This handout concerns a helix-turn-helix domain-containing protein from Enterobacterales.

Target, possibly one domain of the full protein: MNREMMTLPEVARYIGVAPATLVRVLCNRGSLDGVPLPEAVDKAPPGRRHWLFHEVRQFRHALERARHQV

Starting nanobody, numbered sequentially along the chain: QVQLVESGGGLVQPGGSLRLSCVASGFTVRSYSMNWFRQAPGKEREFVAGVGWYDGDTYYADSVKGRFTVSRDDAKNTVYLQMNSLKPEDTGVYYCKRGGLINGGSLWGQGTQVTVSS

A model of the two together, with the target as the first chain:
């Protein structure tokens, strides 16, 4: 996987959740801890879907802020 | 009405420079990750550069690193792409894209043509 793109398992590892958690979020168009997941760059099935690394990094920042400011 | 409008494309010689602009309407660019993508004929659209909403950090594809600079002017609600040392392989339609963080998805501009040729 090139450094610009991430797969679902890579995103899960990067933000510190199980891959199944992200699958649930994707299937329900949901959020994690009140933070909406970034939109993937493609519409492939979840196992082949890709996200831009820099958007996932921004998501992790937002997620960490949400978890620590409550 | 939300939209992104790209401008600044054109024909330029190899080694030349261009500055693309992406003016946003109906939303604040500061609140979203903003990206440039490009598409050459017969190829898939590829990521070029982006700026993150949280900290303003910039990101680049390896093929453009050191030659292109993305920036954001929050007061003008505009994203720029400075392209230096242009090569024929940089030819394509350049698209501005708003990243989706909220259930509302991403937003694409209509694109601006960049042609690098002798």
């Amino acid at each position: 996987m090139n450094r610009e793109m991430m797969t679902l398992p890579e995103v899960a590892r990067y933000i510190g959740v199980a891959p199944a958690t992200l699958v649930r979020v994707l299937c329900n168009r949901g959020s994690l801890d009140g933070v909406p997941l970034p939109e993937a760059v493609d519409k492939a099935p979840p196992g082949r879907r890709h996200w831009l690394f820099h958007e996932v990094r921004q998501f992790r920042h937002a997620l960490e802020r949400a978890r620590h400011q409550v | 009405q939300v939209q992104l409008v790209e401008s600044g494309g054109g024909l330029v010689q190899p080694g030349g420079s261009l500055r693309l602009s992406c003016v946003a309407s109906g939303f604040t660019v500061r609140s979203y990750s903003m990206n440039w993508f490009r598409q050459a004929p017969g190829k898939e659209r590829e990521f070029v550069a982006g700026v993150g909403w949280y900290d303003g950090d910039t990101y680049y594809a390896d093929s453009v690193k050191g030659r292109f600079t993305v920036s954001r002017d929050d007061a003008k609600n505009t994203v720029y792409l400075q392209m230096n040392s242009l090569k024929p392989e940089d030819t394509g339609v350049y698209y501005c894209k708003r990243g989706g963080l909220i259930n509302g998805g991403s937003l694409w501009g209509q694109g601006t043509q960049v042609t690098v040729s002798s």

Every structure and binding effect described here is computed; plausible as they may be, none has been measured.

I only have budget for variants that improve predicted binding over the reference, the best design so far, which for now is the starting nanobody. Does G50S + G52L + Y59I qualify? It doesn't; predicted binding goes down. All three positions sit in CDR2. In the reference, Gly50 and Gly52 lie close to the target's His54, Gly52 also nears Gln58, and Tyr59 stacks against Phe53, His54 and Arg57 while hydrogen-bonding to Arg57. The model finds no reliable placement for the variant, so its new contacts can't be read. Isoleucine has neither an aromatic ring nor a polar group to replace what Tyr59 offers, which may be part of the problem. The reference stays as it was.

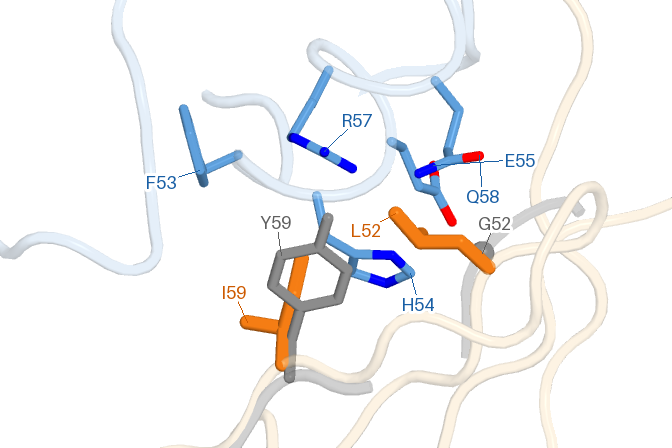
Y59I and G52L, with the old side chains gray, the new ones orange and the target's Phe53, His54, Glu55, Arg57 and Gln58 blue; the variant is laid onto the earlier design's pose. Here and below, any dashes link polar atoms that lie close in one sampled model; the discussion ignores those that don't recur across predictions.

So if I introduce G50V in CDR2 and S106M in CDR3, does predicted binding go down? Yes, it is expected to drop. Ser106 hydrogen-bonds to the target's Glu39 through both its backbone and its side chain, while Gly50 only comes near His54. Again the variant's pose is too uncertain to show what replaces these contacts. A likely factor is that methionine's side chain is nonpolar and a poor partner for a charged glutamate, though valine at 50 could matter just as much. Neither swap is kept.

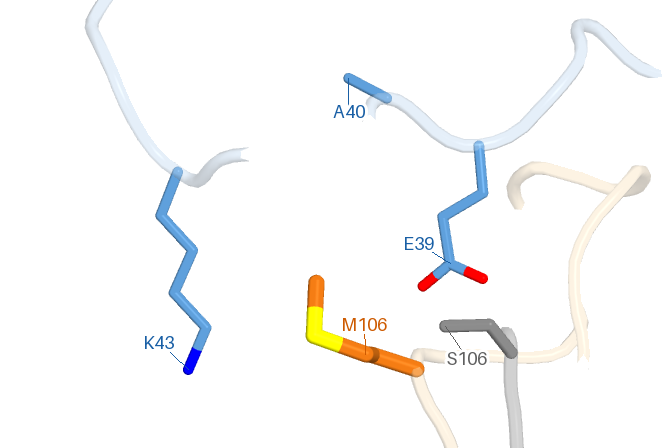
S106M beside the target's Glu39, Ala40 and Lys43.

True or false: compared with the reference, V51Q + N103Q changes predicted binding to the target very little. True. Val51, in CDR2, and Asn103, in CDR3, are both marginal in the reference: the first merely approaches the target's His54, the second Arg29. The variant's own contacts can't be read with confidence. Since neither original side chain does much at the interface, a small predicted effect is unsurprising. The reference is unchanged.

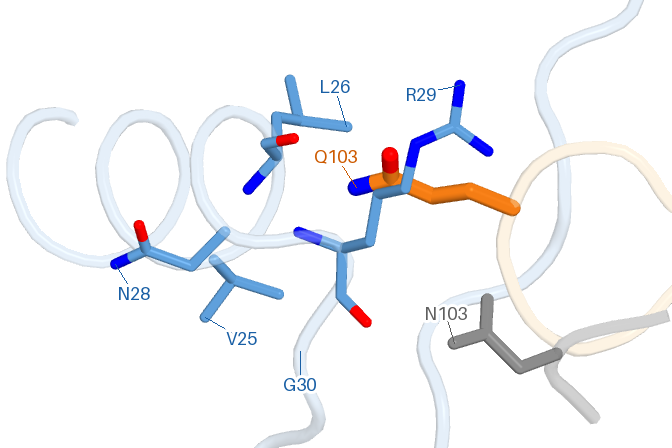
N103Q near the target's Val25, Leu26, Asn28, Arg29 and Gly30, with the variant laid onto the earlier design's pose.

I only have budget for variants that improve predicted binding. Does S33N + G100K qualify? It doesn't; predicted binding is flat. In CDR1, Asn33 rests against the target's Glu55 just as Ser33 did. In CDR3, Gly100 gives up a backbone-to-backbone hydrogen bond with Glu39, and Lys100 stays only loosely near that residue. Elsewhere, the binder's Tyr54 now packs on Gln58 and Ala62, and Asp55 gains a backbone hydrogen bond to Gln58, but Phe47 leaves Glu4 and Tyr59 loses its hydrogen bond to Arg57. Gains and losses may roughly cancel. Neither swap moves forward.

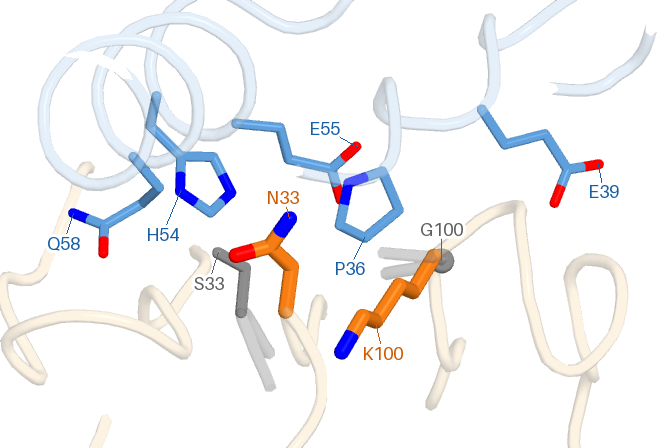
S33N and G100K, with the target's Pro36, Glu39, His54, Glu55 and Gln58.

So if I introduce S33D and G100A, does predicted binding go down? Yes, the model expects a drop. The same two positions are in play: Ser33 against the target's Glu55, and Gly100 bonded backbone to backbone with Glu39. This time the modelled complex is too unsure to reveal new contacts. Aspartate is negatively charged and so is Glu55, so repulsion is a reasonable suspect; asparagine, similar in size but uncharged, was tolerated there in the previous variant. The contribution of alanine at 100 remains unknown, and the reference stands.

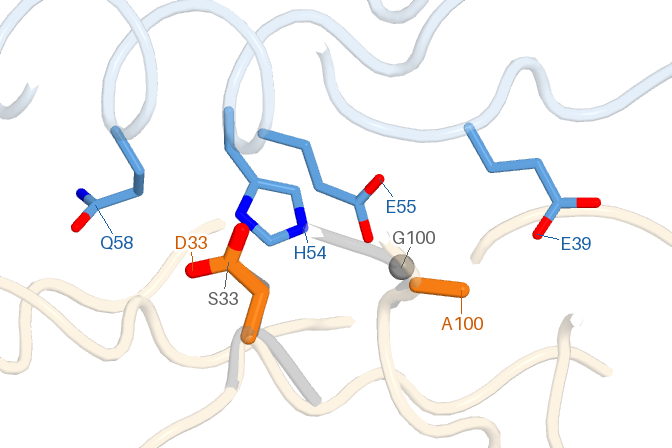
S33D and G100A, with the target's Glu39, His54, Glu55 and Gln58.

True or false: compared with the reference, G50K + G105D changes predicted binding to the target very little. False; predicted binding deteriorates. Gly50 in CDR2 lies near the target's His54, and Gly105 in CDR3 lies near Glu39, each without a firm contact. No dependable pose emerges for the variant. Placing a negative aspartate close to the negative Glu39 probably doesn't help, and lysine puts a long side chain where glycine had none. The two effects can't be separated, and both swaps are dropped.

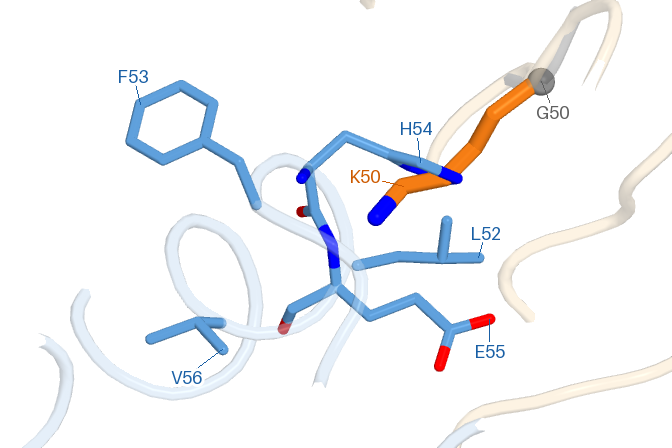
G50K near the target's Leu52, Phe53, His54, Glu55 and Val56, with the variant laid onto the earlier design's pose.

I only have budget for variants that improve predicted binding. Does W53G + Y54R + N103P qualify? It doesn't; predicted binding is flat. In CDR2, Trp53 packs on the target's Gln58, and Gly53 is left with just a faint touch there. Tyr54 had a backbone hydrogen bond to Gln58 and packed on His61; Arg54 makes no lasting contact. In CDR3, Pro103 now packs on Pro36, where Asn103 had only neared Arg29. Further off, Ser33 gains a hydrogen bond to Glu55, Phe37 reaches Val41 and Leu101 reaches Phe59, while Tyr59 comes away from Phe53. The new contacts may offset the lost ones. The reference doesn't change.

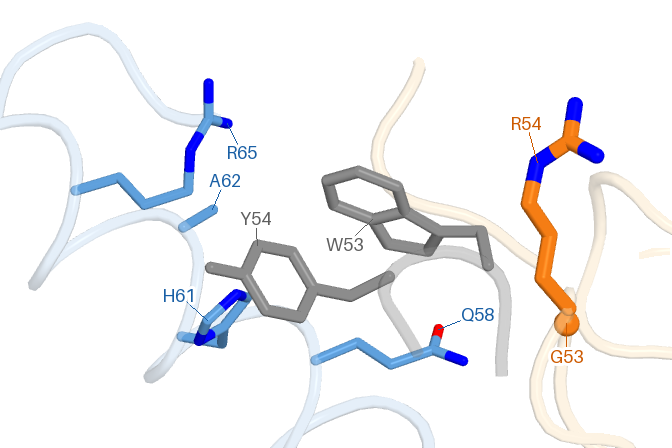
W53G and Y54R, with the target's Gln58, His61, Ala62 and Arg65.

So if I introduce N103Q and S106N, both in CDR3, does predicted binding go down? No, it goes up, and by a large predicted margin. Asn106 keeps both of Ser106's hydrogen bonds to the target's Glu39, packs against that residue, and adds a side-chain hydrogen bond to the backbone of Ala40. Gln103 merely approaches Pro36. The longer, polar asparagine plausibly accounts for much of the gain, although no variant tests it alone. There are costs: Trp53 leaves Gln58, and Arg57 loses its salt bridge with Asp55 and its hydrogen bond with Tyr59. Both swaps are carried forward in the new reference.

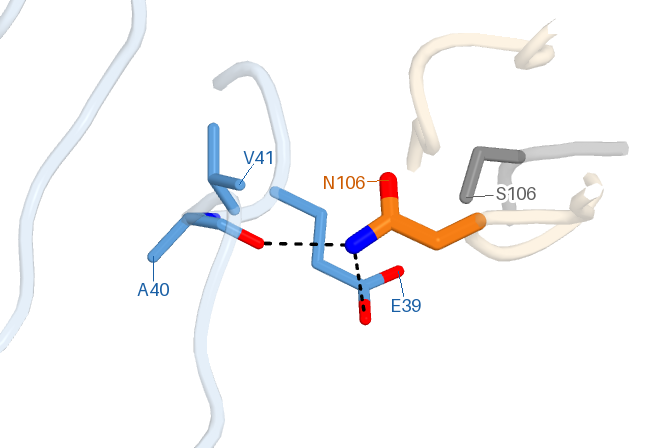
S106N, with the target's Glu39, Ala40 and Val41.

True or false: compared with the reference, S33F + G99F + L101D changes predicted binding to the target very little. False; predicted binding deteriorates badly. In the reference, Ser33 of CDR1 packs on the target's Glu55, Gly99 of CDR3 sits close to the same residue, and Leu101 packs on Pro36 and Pro38. None of the replacements can be placed with confidence. Swapping a greasy leucine for a charged aspartate beside two prolines looks unfavorable, but the two bulky phenylalanines may be equally to blame. The reference keeps its original residues.

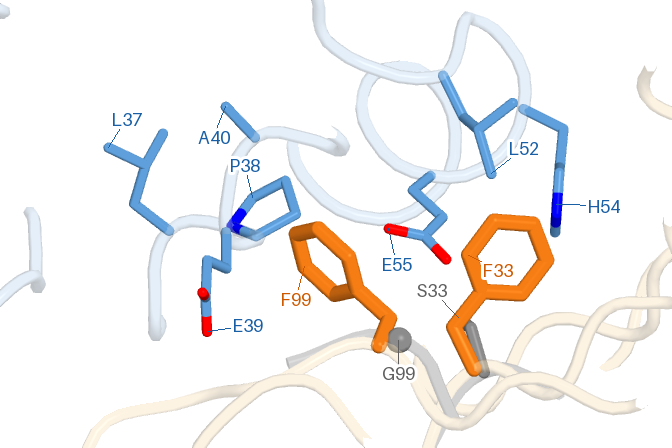
S33F and G99F among the target's Leu37, Pro38, Glu39, Ala40, Leu52, His54 and Glu55, with the variant laid onto the earlier design's pose.

I only have budget for variants that improve predicted binding. Does S33Y + N106H qualify? It doesn't; predicted binding goes down sharply. Ser33 is the small CDR1 residue against the target's Glu55, and Asn106 is the CDR3 residue that bonds to Glu39 and to the backbone of Ala40. The model offers no trustworthy arrangement for either newcomer. Tyrosine is far larger than serine, and histidine has a bulkier side chain than asparagine, so size may count against both. The reference holds.

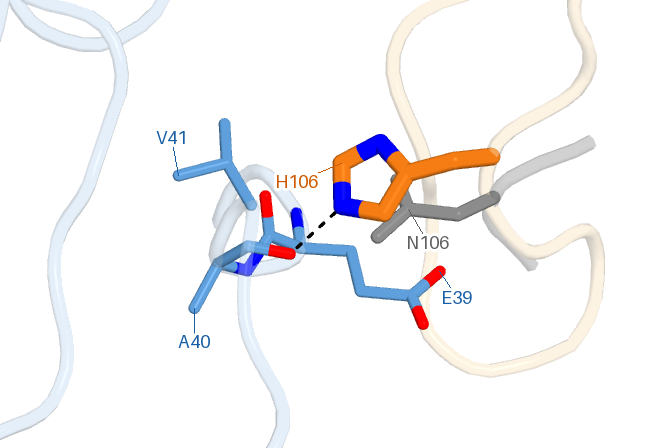
N106H, with the target's Glu39, Ala40 and Val41.

So if I introduce I102G, Q103P and N106G, all in CDR3, does predicted binding go down? Yes, it is predicted to drop a long way. Ile102 packs on the target's Arg29 and Gly30, Gln103 skirts Pro36, and Asn106 provides the hydrogen bonds to Glu39 and Ala40. The variant's pose can't be trusted, so the new contacts stay unknown. Glycine has no side chain with which to pack or hydrogen-bond, which probably hurts at 102, 106 or both. None of the three is retained.

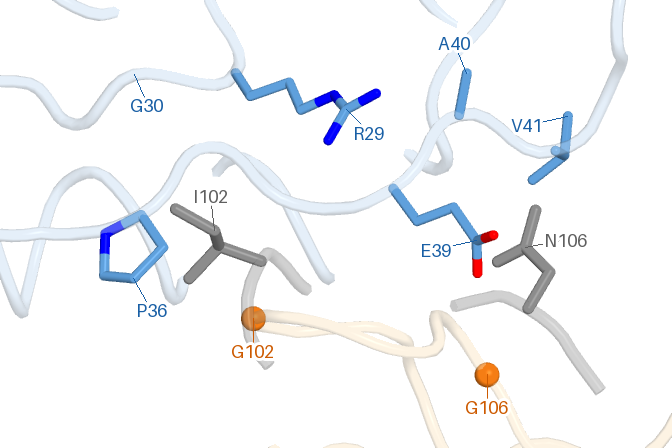
I102G and N106G, with the target's Arg29, Gly30, Pro36, Glu39, Ala40 and Val41.

True or false: compared with the reference, W53G + Y59F changes predicted binding to the target very little. False; predicted binding deteriorates strongly. Both swaps are in CDR2. Trp53 packs on the target's Ala62, and Gly53 only grazes Gln58. Tyr59 packs on Phe53 and His54, whereas Phe59 holds on to His54 alone. Neighboring Tyr54 also loses its backbone bond to Gln58 and its packing on His61, and Asp55 loses a backbone bond to Gln58. New contacts from Ser33, Asn35 and Gly105 don't make up the predicted deficit. Lost aromatic surface is a fair guess at the cause. The reference stays put.

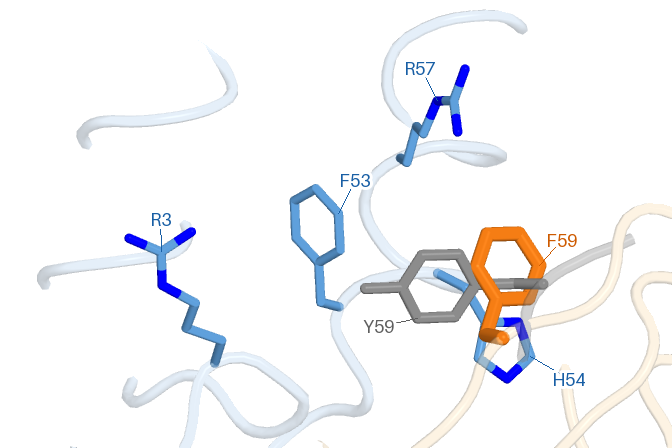
Y59F, with the target's Arg3, Phe53, His54 and Arg57.

I only have budget for variants that improve predicted binding. Does Y59W + I102K qualify? It qualifies; predicted binding goes up. In CDR2, Trp59 packs on the target's Phe53 and His54, the same pair Tyr59 used. In CDR3, Ile102 had packed on Arg29 and Gly30, while Lys102 only skims Arg29, Gly30, Ser31 and Pro36. Tryptophan's larger aromatic surface may strengthen the packing, but the listed contacts barely change, so they don't really explain the gain. Both swaps join the reference.

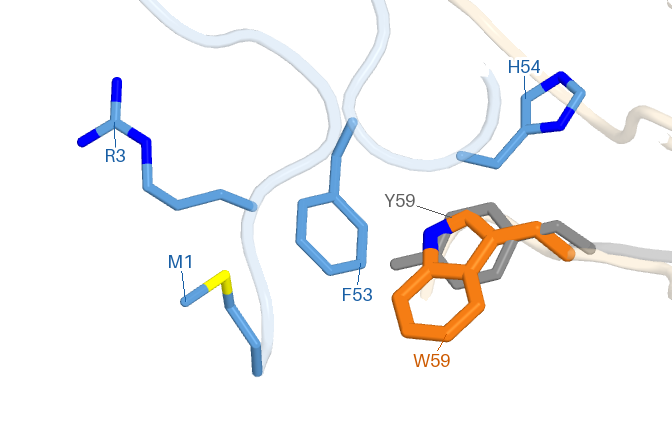
Y59W, with the target's Met1, Arg3, Phe53 and His54.

So if I introduce G52S, W53R and K97F, does predicted binding go down? No, it is predicted to go up. In CDR2, Ser52 hydrogen-bonds to the target's His54, which Gly52 had only neared; Trp53's packing on Ala62 gives way to a backbone hydrogen bond from Arg53 to Gln58. In CDR3, Lys97 had hovered by Glu55, and Phe97 packs on Val41 and Leu52, a natural match of greasy surfaces. Ser33 gains a hydrogen bond to Glu55, Phe47 reaches Met5 and Trp59 reaches Arg57. In exchange, Asn35 loses its bond to Glu55, Phe47 leaves His54, and Tyr54 gives up its backbone bond to Gln58. All three swaps enter the reference, with credit undivided.

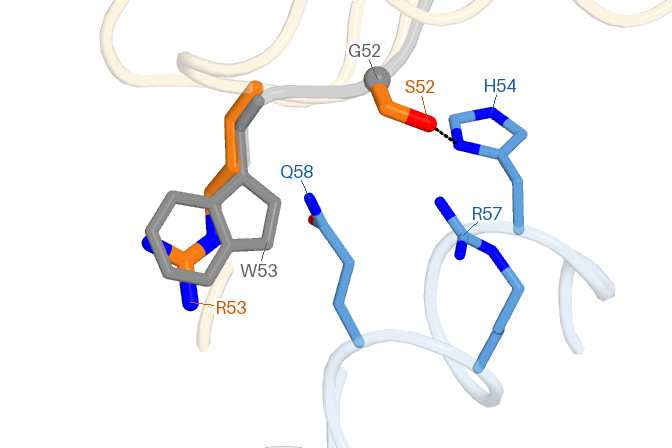
W53R and G52S, with the target's His54, Arg57 and Gln58; the old binder is laid onto the new pose.

True or false: compared with the reference, V51L + G100N + L101V changes predicted binding to the target very little. False; predicted binding deteriorates. Yet the contacts hardly move. Leu51 in CDR2 stays on the fringe of the target's His54, Asn100 in CDR3 preserves the backbone-to-backbone bond with Glu39, and Val101 remains loosely near Pro36, Leu37 and Pro38, now with Glu39 as well. The one listed loss is Asp55's hydrogen bond to Gln58. That may contribute, but the contacts don't clearly explain the result. The reference is unaltered.

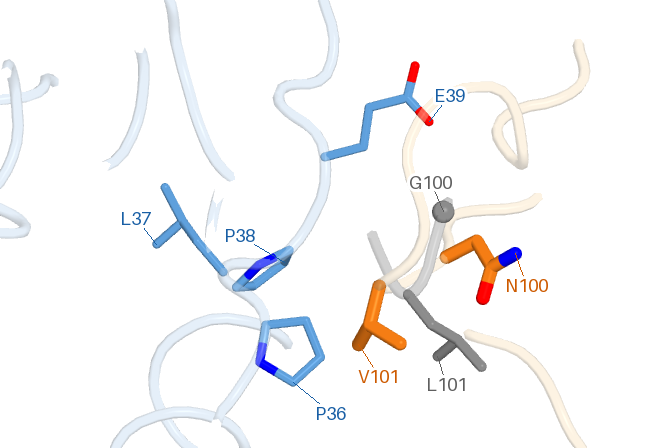
G100N and L101V, with the target's Pro36, Leu37, Pro38 and Glu39.

I only have budget for variants that improve predicted binding. Does S33F + G50K + G105L qualify? It doesn't; predicted binding falls steeply. In the reference, Ser33 packs on and hydrogen-bonds to the target's Glu55, Gly50 sits by His54, and Gly105 makes a backbone hydrogen bond to Glu39. The variant has no pose worth reading. All three swaps install a much larger side chain, and phenylalanine also lacks serine's hydroxyl, so crowding and lost polarity are both plausible. The reference remains.

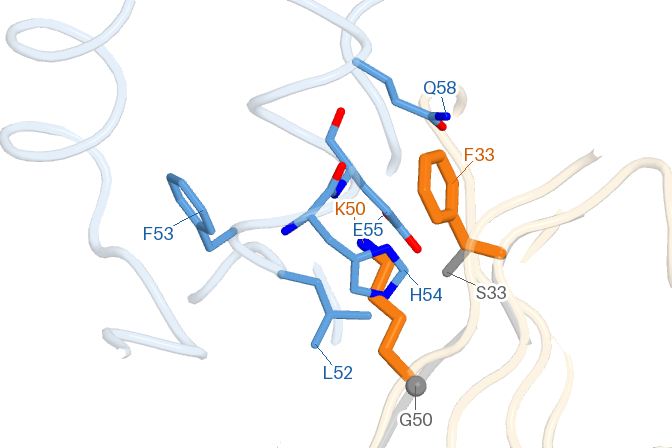
S33F and G50K, with the target's Leu52, Phe53, His54, Glu55 and Gln58; the variant is laid onto the earlier design's pose.

So if I introduce R53W in CDR2 and F97P in CDR3, does predicted binding go down? Yes, a large drop is predicted. Arg53 holds the target's Gln58 through a backbone hydrogen bond, and Phe97 packs on Val41 and Leu52. How the replacements sit can't be established. Proline is smaller than phenylalanine and not aromatic, so it probably covers that greasy patch less well; the share due to tryptophan is unclear. Arg53 and Phe97 stay in the reference.

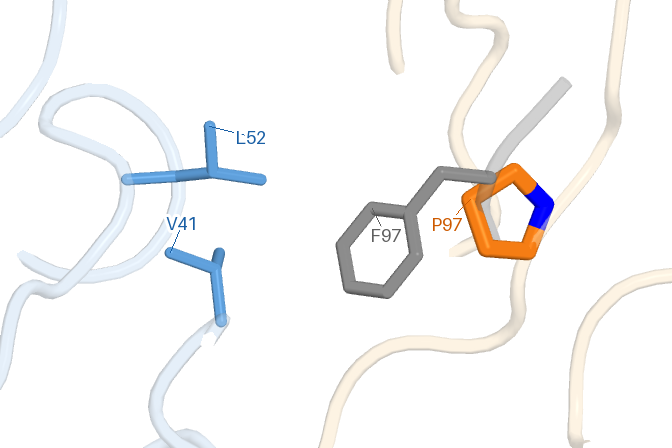
F97P, with the target's Val41 and Leu52.

True or false: compared with the reference, G99A + G104S changes predicted binding to the target very little. False; predicted binding deteriorates severely. Both glycines belong to CDR3. Gly99 lies close to the target's Glu55, and Gly104 gives a backbone hydrogen bond to Glu39. No convincing pose is found for the variant. Even these small additions of side chain may disturb a tightly fitted loop, though which one matters more is unknown. The reference keeps both glycines.

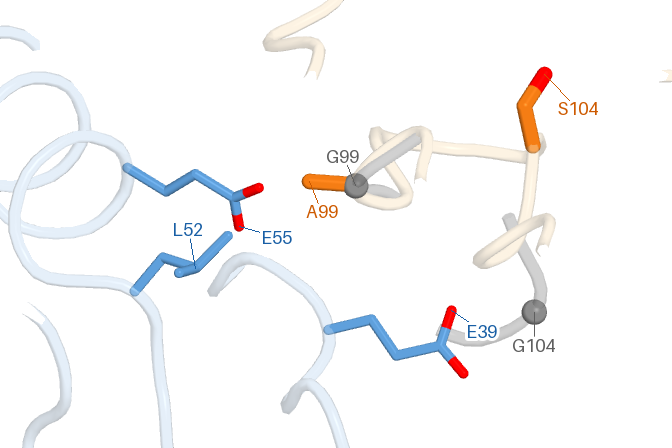
G104S and G99A, with the target's Glu39, Leu52 and Glu55; the variant is laid onto the earlier design's pose.

The overall best is therefore the variant that brought in G52S, W53R and K97F, on top of N103Q, S106N, Y59W and I102K. Its predicted binding is far better than the starting nanobody's.

Final design: QVQLVESGGGLVQPGGSLRLSCVASGFTVRSYSMNWFRQAPGKEREFVAGVSRYDGDTWYADSVKGRFTVSRDDAKNTVYLQMNSLKPEDTGVYYCFRGGLKQGGNLWGQGTQVTVSS

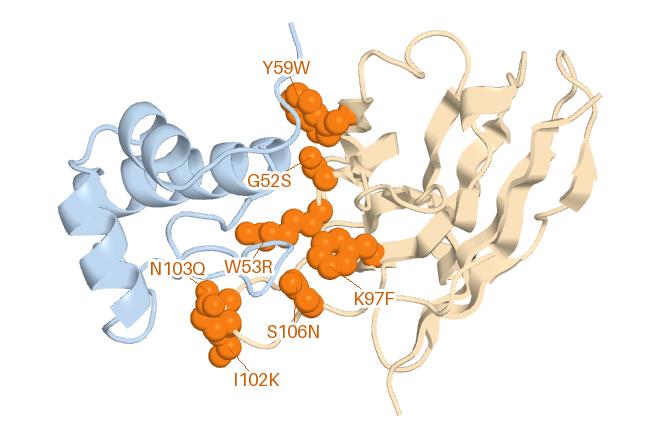
The whole final complex, with the target pale blue, the binder pale orange and the side chains that differ from the start shown as orange spheres.

What does this target want from a binder? Around its Glu39 and Ala40, the predictions favor a CDR3 loop that offers backbone hydrogen bonds from positions 100, 104, 105 and 106, with asparagine at 106. Methionine, histidine and glycine at 106 all came in variants that scored worse, so being polar isn't enough there. Glycines at 99, 104 and 105 look worth keeping, and so, less certainly, does Gly100, where lysine came out neutral.

Near the target's Phe53 and His54, position 59 favors a broad aromatic, with tryptophan the best seen. Position 52 suits a small polar serine, and position 50 seems to want glycine, since every larger residue tried arrived in a losing variant. Against Glu55, position 33 favors a small, uncharged polar side chain; avoid aspartate and big aromatics. Against Val41 and Leu52, position 97 favors phenylalanine. Arg53 belongs to the best design, but its side chain has no listed contact, so its role is open. Asp57, never varied, keeps a salt bridge with the target's Arg57 and is sensible to leave alone. Most swaps were modelled in company, so treat each of these preferences as a lead to test singly.